Researcher: The surface this antibody Fv covers is a helix and the loop after it, with part of another helix and the C-terminal tail. The target is a Thermomonosporaceae protein containing the N-terminal domain of translation initiation factor IF-2.

Target sequence: MTMRIYQLAKELDVETRVVLNTMYELGLFIRSAASSITPEEEKQIREELHVIRDKGQGSRRRLSTG

Starting Fv: VH: QVQLVQSGAEVKKPGASVKVSCKASGYTFTSYQAHWVRQAPGQGLEWMGRIVPDNGITKYAPRLQDRVTMTRDTSTSTVYMELSSLRSEDTAVYYCARISATYPSYWGQGTTVTVSS VL: DVVMTQSPLSLPVTLGQPASISCKSSQSIDKDLGFTMLNWFQQRPGQSPRRLIYEASKRASGVPDRFSGSGSGTDFTLKISRVEAEDVGVYYCMQNSFEGDTFGQGTRLEIK

Backbone model:
Amino acid sequence: MTMRIYQLAKELDVETRVVLNTMYELGLFIRSAASSITPEEEKQIREELHVIRDKGQGSRRRLSTG
Amino acid sequence: QVQLVQSGAEVKKPGASVKVSCKASGYTFTSYQAHWVRQAPGQGLEWMGRIVPDNGITKYAPRLQDRVTMTRDTSTSTVYMELSSLRSEDTAVYYCARISATYPSYWGQGTTVTVSS
Amino acid sequence: DVVMTQSPLSLPVTLGQPASISCKSSQSIDKDLGFTMLNWFQQRPGQSPRRLIYEASKRASGVPDRFSGSGSGTDFTLKISRVEAEDVGVYYCMQNSFEGDTFGQGTRLEIK
């Protein structure tokens, strides 16, 4: 099963551009918001958006190298 | 506070290589691409490439692809840009930057590289 | 490779008057994405660049509202409604794409 970028954005209640910017930052190649993503890419996007939106300060121990 | 601190100025001869470092702090290093941009004296900004610190994936400007290498060390939150086979026209200020579609940009202080015979 | 072409390259302006800078891309940069990764940067003399506009038309935090961006597809414009002395510098458009990023060649704004 493959998820499309706009479906992920809808599920996360964010604008599609937020998901696309996250993929840009992760170096993931995408042609459009209708493109499919793999389960591994989906996991990366979800984790990254959680870190960026919350900045990892209050709810996670994501203190990586940043 | 986000900071990007670059290594010091370099003077090189034609044919040599230079490696510039950029240490990041104040943000999650692996979550954002790092960009390298240079500016020759009196000239505009030239994008050289970018690197994803988490996995090391790079994208280089086609004009520089054969001579530029970008790497990172996640344990020190540092990105590197190496330019080989230097020519006089590579004389420039080299910037590292974090550029995002939705967040503020942050730029290093710049590193002057002078190539002279 | 997406080429970004700015005009004019030199822009002398009287204080308090409007200024307009054009940026044209060799390819459309907002095709099927529904948004445009187009930035405007200001570089004051002796300083690192700072972002003024992102997503073609959104002002970055702390940027005065006299700066505005517009455009889509291949044609983009930065406007300054009333030029102030602190606006002297070079202005660059920049596109971000999955295939690579590029800057325009810059527009030098000077007070005449």

Modeller: All the structures and outcomes here are computational predictions, not measurements. HC and LC mark the antibody's heavy and light chains, each numbered sequentially, and residues without a prefix belong to the target.

Researcher: With the starting Fv as the baseline, how would you categorise LC L33V with LC E55H?

Modeller: Affinity-reducing, as predicted. The mutations shorten a CDR-L1 side chain and remove a CDR-L2 negative charge. Neither Fv is placed reliably on the target, so contacts cannot explain the drop.

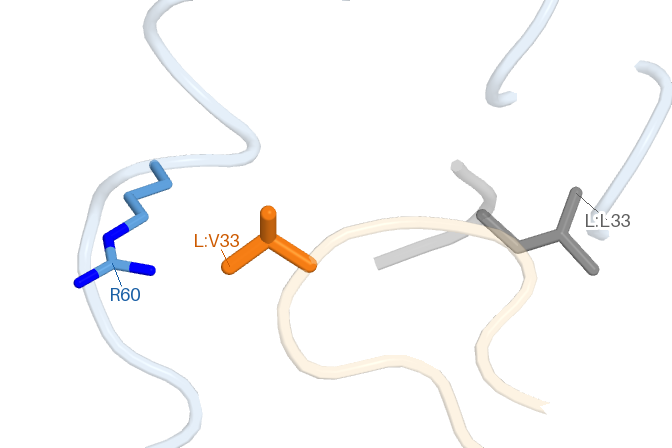
LC L33V near R60, with the old binder laid onto the new pose, the old side chain gray, the new one orange and target residues blue. Each close-up shows one of several predicted models, with close polar atoms joined by dashes; the text follows the consensus of the predictions, so the two can differ.

Researcher: Is the mutant with HC Q33I and HC V52W a tighter or a looser binder?

Modeller: Looser, in the model. CDR-H1 loses a polar amide and CDR-H2 gains a bulky ring, but the binding mode is too uncertain to blame either.

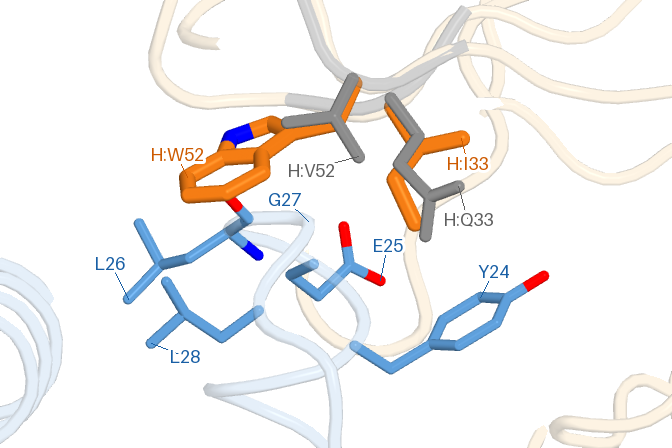
HC Q33I and HC V52W beside Y24 to L28, with the old binder laid onto the new pose.

Researcher: Is HC S31V with HC N55R an improvement or a regression?

Modeller: Neither; predicted binding is on par. Valine replaces a small polar residue in CDR-H1 and arginine adds charge to CDR-H2, with the pose still unresolved. The starting Fv remains the baseline.

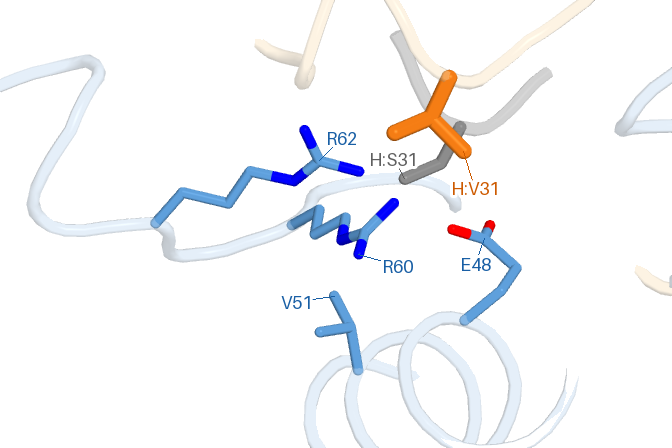
HC S31V with E48, V51, R60 and R62.

Researcher: Should I expect HC S100Q with LC N96V to leave binding intact, or change it?

Modeller: Expect a change for the worse. CDR-H3 gets a longer polar side chain and CDR-L3 a nonpolar one. Without a trustworthy pose, the cause stays open.

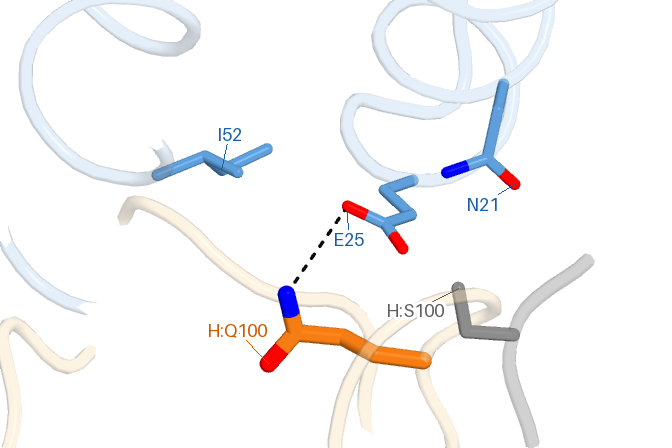
HC S100Q with N21, E25 and I52.

Researcher: Which category fits HC R50W with LC F98I?

Modeller: Affinity-reducing, by the prediction. CDR-H2 trades a positive charge for an aromatic ring, while CDR-L3 gives up a ring. Again there are no dependable contacts to interpret, and neither mutation is kept.

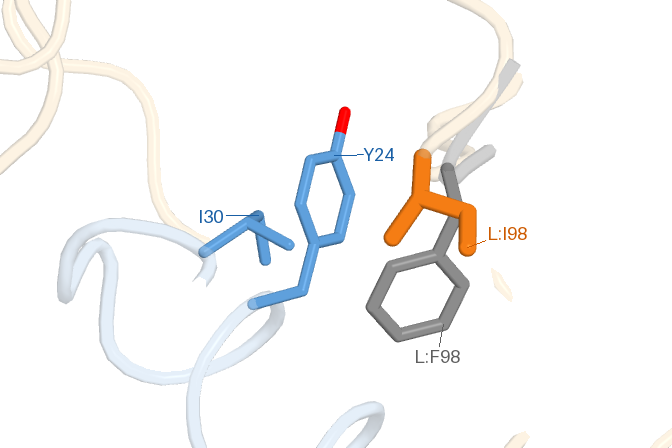
LC F98I near Y24 and I30, with the old binder laid onto the new pose.

Researcher: Does HC D54K with LC F35V bind more tightly or more loosely?

Modeller: Far more tightly, in the prediction, and this mutant becomes the baseline. Where there was no reliable pose, HC K54 in CDR-H2 now lies against L26 and forms a salt bridge with E48. LC V35 in CDR-L1 touches R17 and L20. Lysine plausibly suits a spot where aspartate would face a like charge, but the two mutations arrive together, so neither gets sole credit.

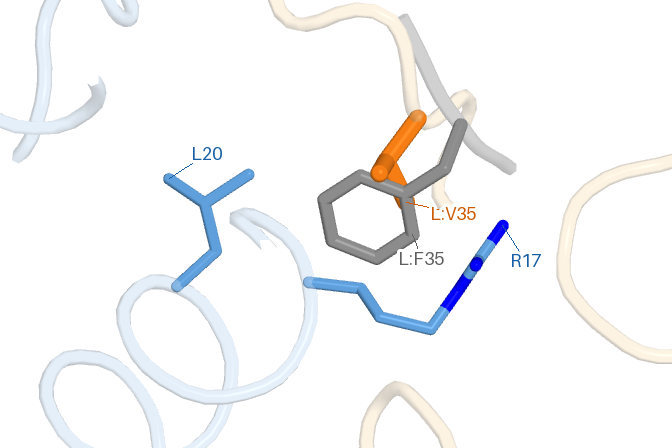
LC F35V with R17 and L20.

Researcher: Against that baseline, is LC S61N with LC F98L an improvement or a regression?

Modeller: Neither; modelled binding is comparable, so the baseline stands. LC S61 in CDR-L2 touches G66 and shares a backbone hydrogen bond with it, whereas asparagine only grazes T65. LC F98 has no consistent contact in this baseline, while leucine meets Y24, L28, F29 and I30. Elsewhere, HC S100 gains a hydrogen bond to N21 and HC T102 reaches T65. Gains and losses may cancel.

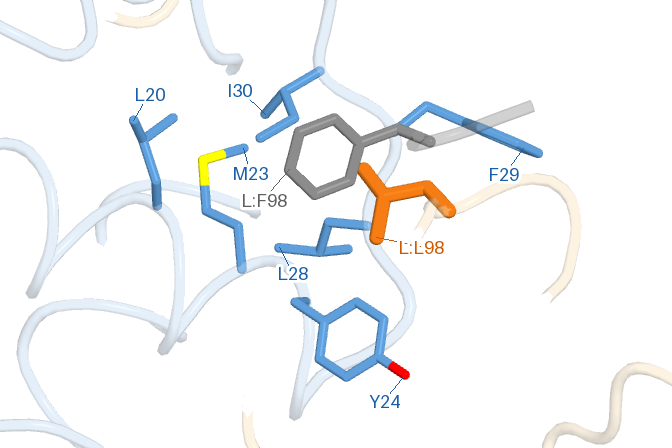
LC F98L with L20, M23, Y24, L28, F29 and I30.

Researcher: Does HC Y32K alone leave binding intact?

Modeller: It changes predicted binding for the worse and is dropped. Both tyrosine and lysine at this CDR-H1 position rest against E25, and lysine forms no salt bridge despite its opposite charge. HC K54 loses L26, although HC S100 bonds to N21, LC D32 reaches A33 and LC L33 reaches I5. The ring may be a better packing surface, but these mixed contacts do not settle it.

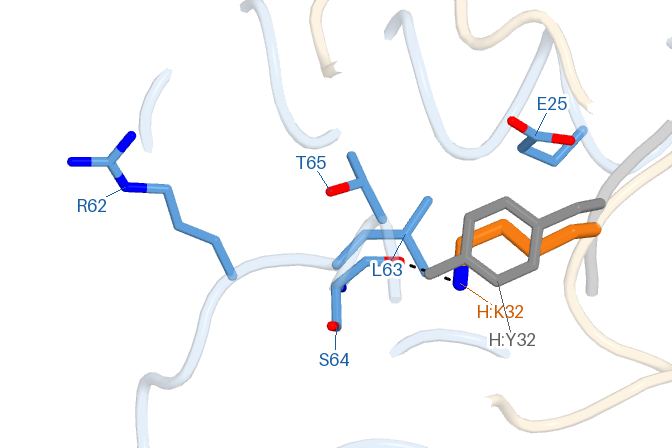
HC Y32K with E25 and tail residues R62 to T65.

Researcher: How would you categorise HC T102I?

Modeller: Affinity-enhancing in the model, and it joins the baseline. Threonine at this CDR-H3 position touches R17, and its backbone hydrogen-bonds to N21. Isoleucine nestles among R17, V18, N21 and T65, with its backbone bonded to that of G66. The larger hydrophobic side chain probably fills the space between helix and tail better. HC Y103 also reaches S64, and hydrogen bonds appear from HC S100 to N21 and from LC Y54 to the G66 backbone.

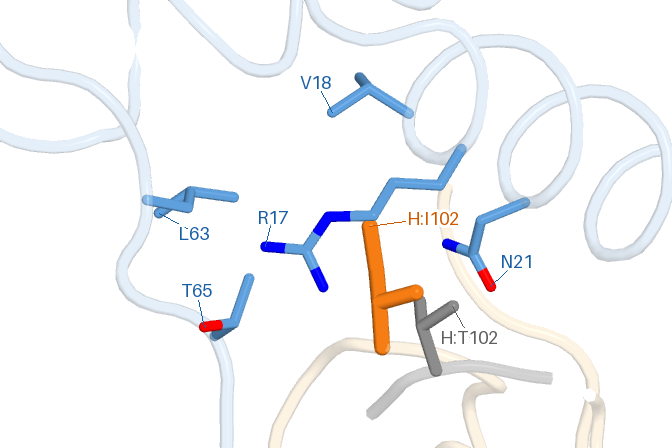
HC T102I with R17, V18, N21, L63 and T65.

Researcher: Next door, is the HC A101P mutant tighter or looser?

Modeller: Neither; computed affinity roughly matches the baseline, and alanine stays. Alanine touches N21 and hydrogen-bonds to it through its backbone. Proline, which has no backbone NH, lacks that bond but contacts N21 and Y24. The HC I102 backbone picks up a bond to N21, which may compensate.

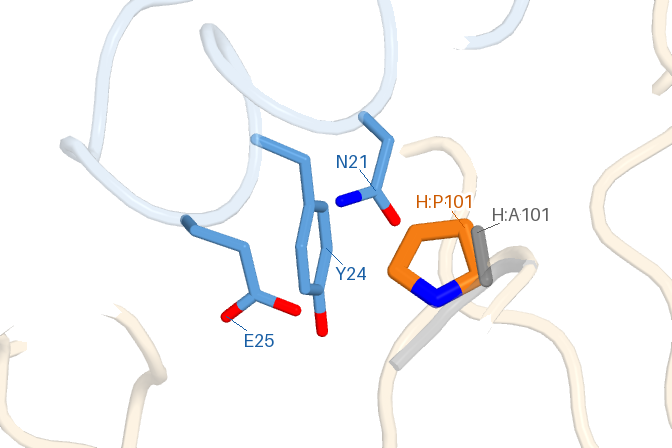
HC A101P with N21, Y24 and E25.

Researcher: Is HC V52A with LC V35F, which restores the starting phenylalanine, an improvement or a regression?

Modeller: A predicted improvement, and both carry forward. Alanine keeps valine's contact with L26, while LC F35 adds N21 to the contacts with R17 and L20. The smaller HC residue may let CDR-H2 settle closer, since HC R50 now meets Y24, HC N55 bonds to the L26 backbone and HC I57 touches G27. Meanwhile HC I102 loses R17 and T65, and HC Y103 loses N21. The two effects cannot be separated, but the interface evidently does not require LC V35.

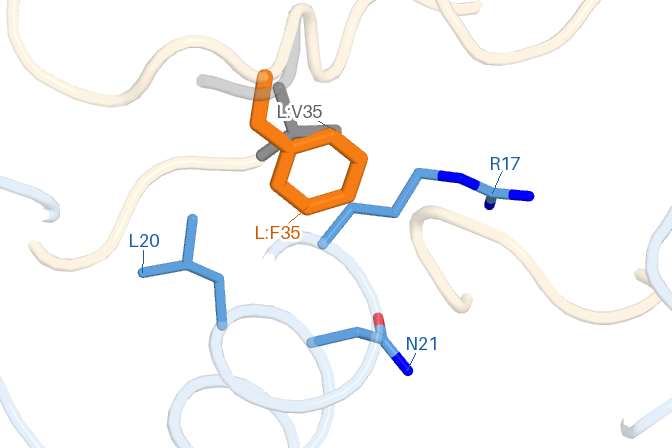
LC V35F with R17, L20 and N21.

Researcher: Should I expect HC P104S with LC N96L to change binding?

Modeller: Expect it to stay intact; the baseline is unchanged. In CDR-H3, proline's packing against T65 and G66 gives way to a backbone hydrogen bond with S64. In CDR-L3, leucine still touches Y24 but cannot make asparagine's hydrogen bond to it. The LC D32 backbone also loses its bond to S32. Together, these exchanges appear tolerable.

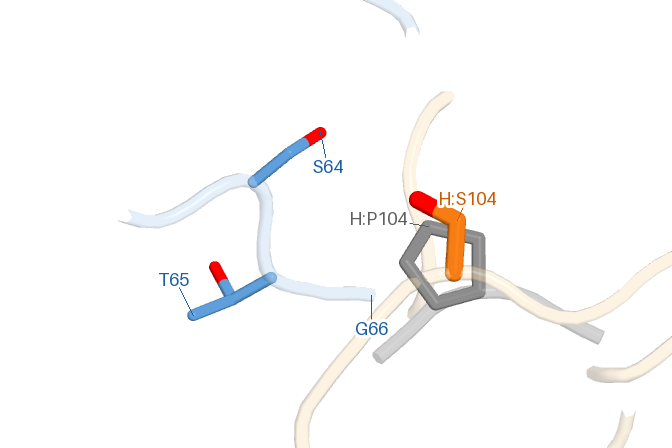
HC P104S with S64, T65 and G66.

Researcher: Where do you place LC L33W with LC E55F?

Modeller: Strongly affinity-reducing, in the prediction, so neither is kept. LC L33 touches L20 and S32, while tryptophan retains only L20. LC F55 still lies against R17, but glutamate's salt bridge is gone. HC Y103 loses T65, HC P104 loses G66 and LC D32 loses its bond to S32, though HC I102 regains R17 and HC Y103 regains N21. Lost charge pairing and added bulk are both plausible causes.

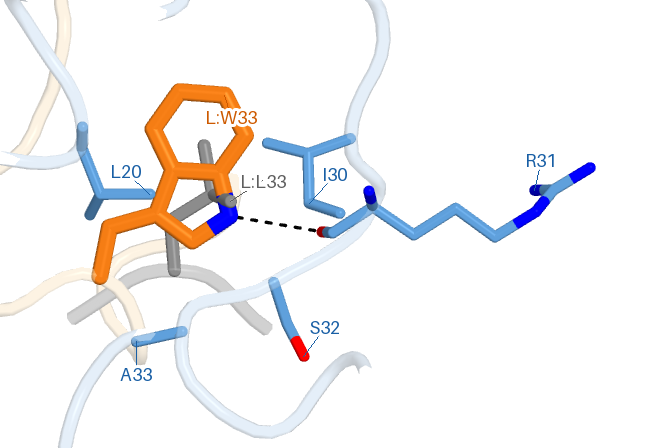
LC L33W with L20 and loop residues I30 to A33.

Researcher: Is the mutant with HC Y32F and LC E99G tighter or looser?

Modeller: Neither; predicted affinity is about level, and the baseline holds. Phenylalanine rests on E25 as tyrosine does, suggesting that the hydroxyl is dispensable. Glycine in CDR-L3 gives up most of glutamate's contact with F29, at little apparent cost in this pairing.

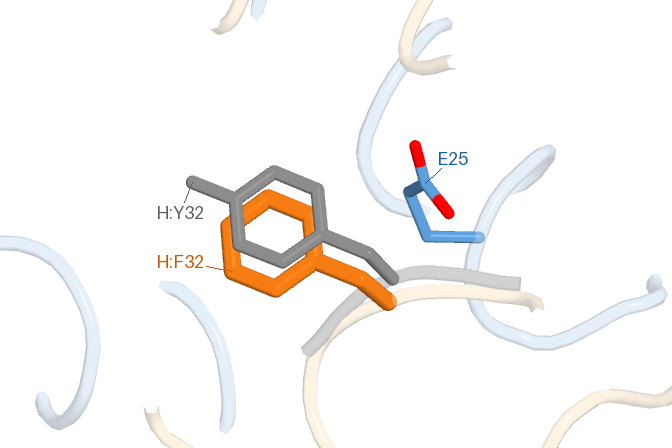
HC Y32F with E25.

Researcher: Is HC Y103I with LC Y54N an improvement or a regression?

Modeller: A regression in modelled binding, so both tyrosines stay. HC Y103 lies against L63 and T65, while the framework residue LC Y54 touches and hydrogen-bonds to T65 and G66. Neither replacement holds a lasting contact. HC I102 and HC P104 also lose their links to G66, and LC D32 its bond to S32. The two rings probably help hold the tail, though their separate shares are unknown.

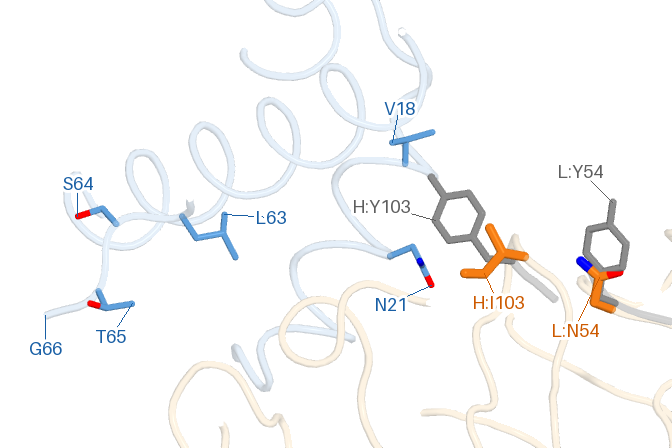
HC Y103I and LC Y54N with V18, N21 and tail residues L63 to G66.

Researcher: Would HC Y32N with HC S100Q leave binding intact, or change it?

Modeller: It is predicted to change it greatly for the worse, and the baseline stays. Asparagine only brushes E25, where tyrosine packs against it. HC S100 hydrogen-bonds to both N21 and E25, whereas glutamine makes only a glancing contact with E25. The Fv shifts, HC A101 loses its bond to N21, and HC I102 leaves V18 and N21. Glutamine may be too long here, consistent with the earlier mutant containing HC S100Q, but neither mutant isolates it.

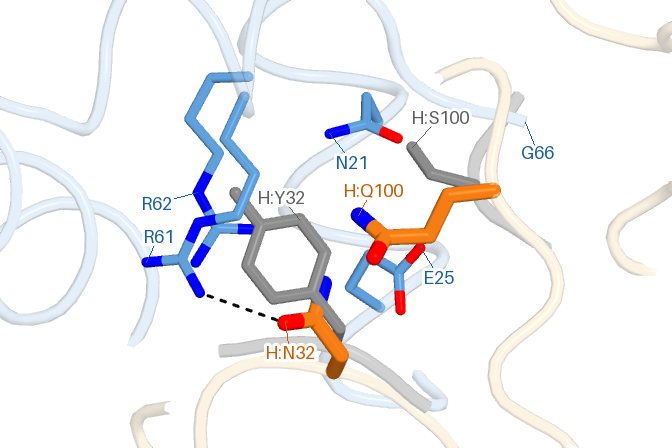
HC Y32N and HC S100Q with N21, E25, R61, R62 and G66.

Researcher: Which design ranks highest overall?

Modeller: The one carrying HC V52A, HC D54K and HC T102I, with the LC back at its starting sequence. Its predicted binding is far better than the starting Fv's, and the interface is modelled with moderate confidence.

Final Fv: VH: QVQLVQSGAEVKKPGASVKVSCKASGYTFTSYQAHWVRQAPGQGLEWMGRIAPKNGITKYAPRLQDRVTMTRDTSTSTVYMELSSLRSEDTAVYYCARISAIYPSYWGQGTTVTVSS VL: DVVMTQSPLSLPVTLGQPASISCKSSQSIDKDLGFTMLNWFQQRPGQSPRRLIYEASKRASGVPDRFSGSGSGTDFTLKISRVEAEDVGVYYCMQNSFEGDTFGQGTRLEIK

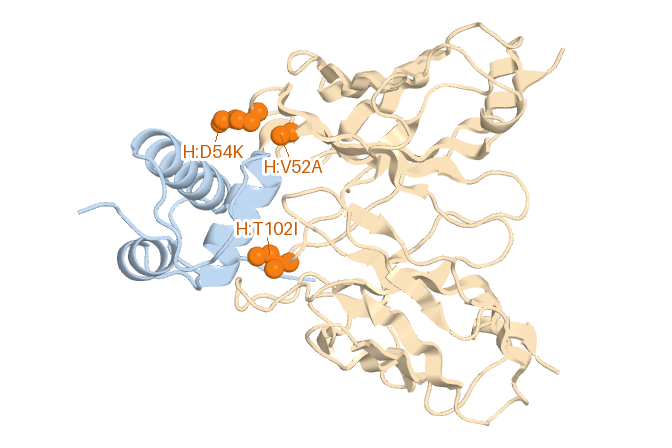
The whole final complex, with the target pale blue, the binder pale orange and side chains that differ from the start as orange spheres.

Researcher: So what does this target want from a binder?

Modeller: Along the central helix, the predictions favor a small hydrogen-bonding residue, HC S100, facing N21 and E25, and a branched hydrophobic one, HC I102, against V18. They favor an aromatic ring at HC position 32 beside E25, and opposite charges for E48 and R17, supplied by HC K54 and LC E55.

The preferred design also places compact HC A52 against L26, hydrophobic LC L33 and LC F35 against L20, and the rings of HC Y103 and LC Y54 along the tail. Here LC F98 covers the patch around Y24, L28, F29 and I30, which leucine can also reach.

The predictions argue against lengthening HC S100 to glutamine, replacing the HC Y32 ring with lysine or asparagine, removing both tyrosines at the tail, or putting large aromatics at LC positions 33 and 55. Most of that evidence comes from paired mutations, so the clearest single-position preferences are isoleucine over threonine at HC 102 and tyrosine over lysine at HC 32.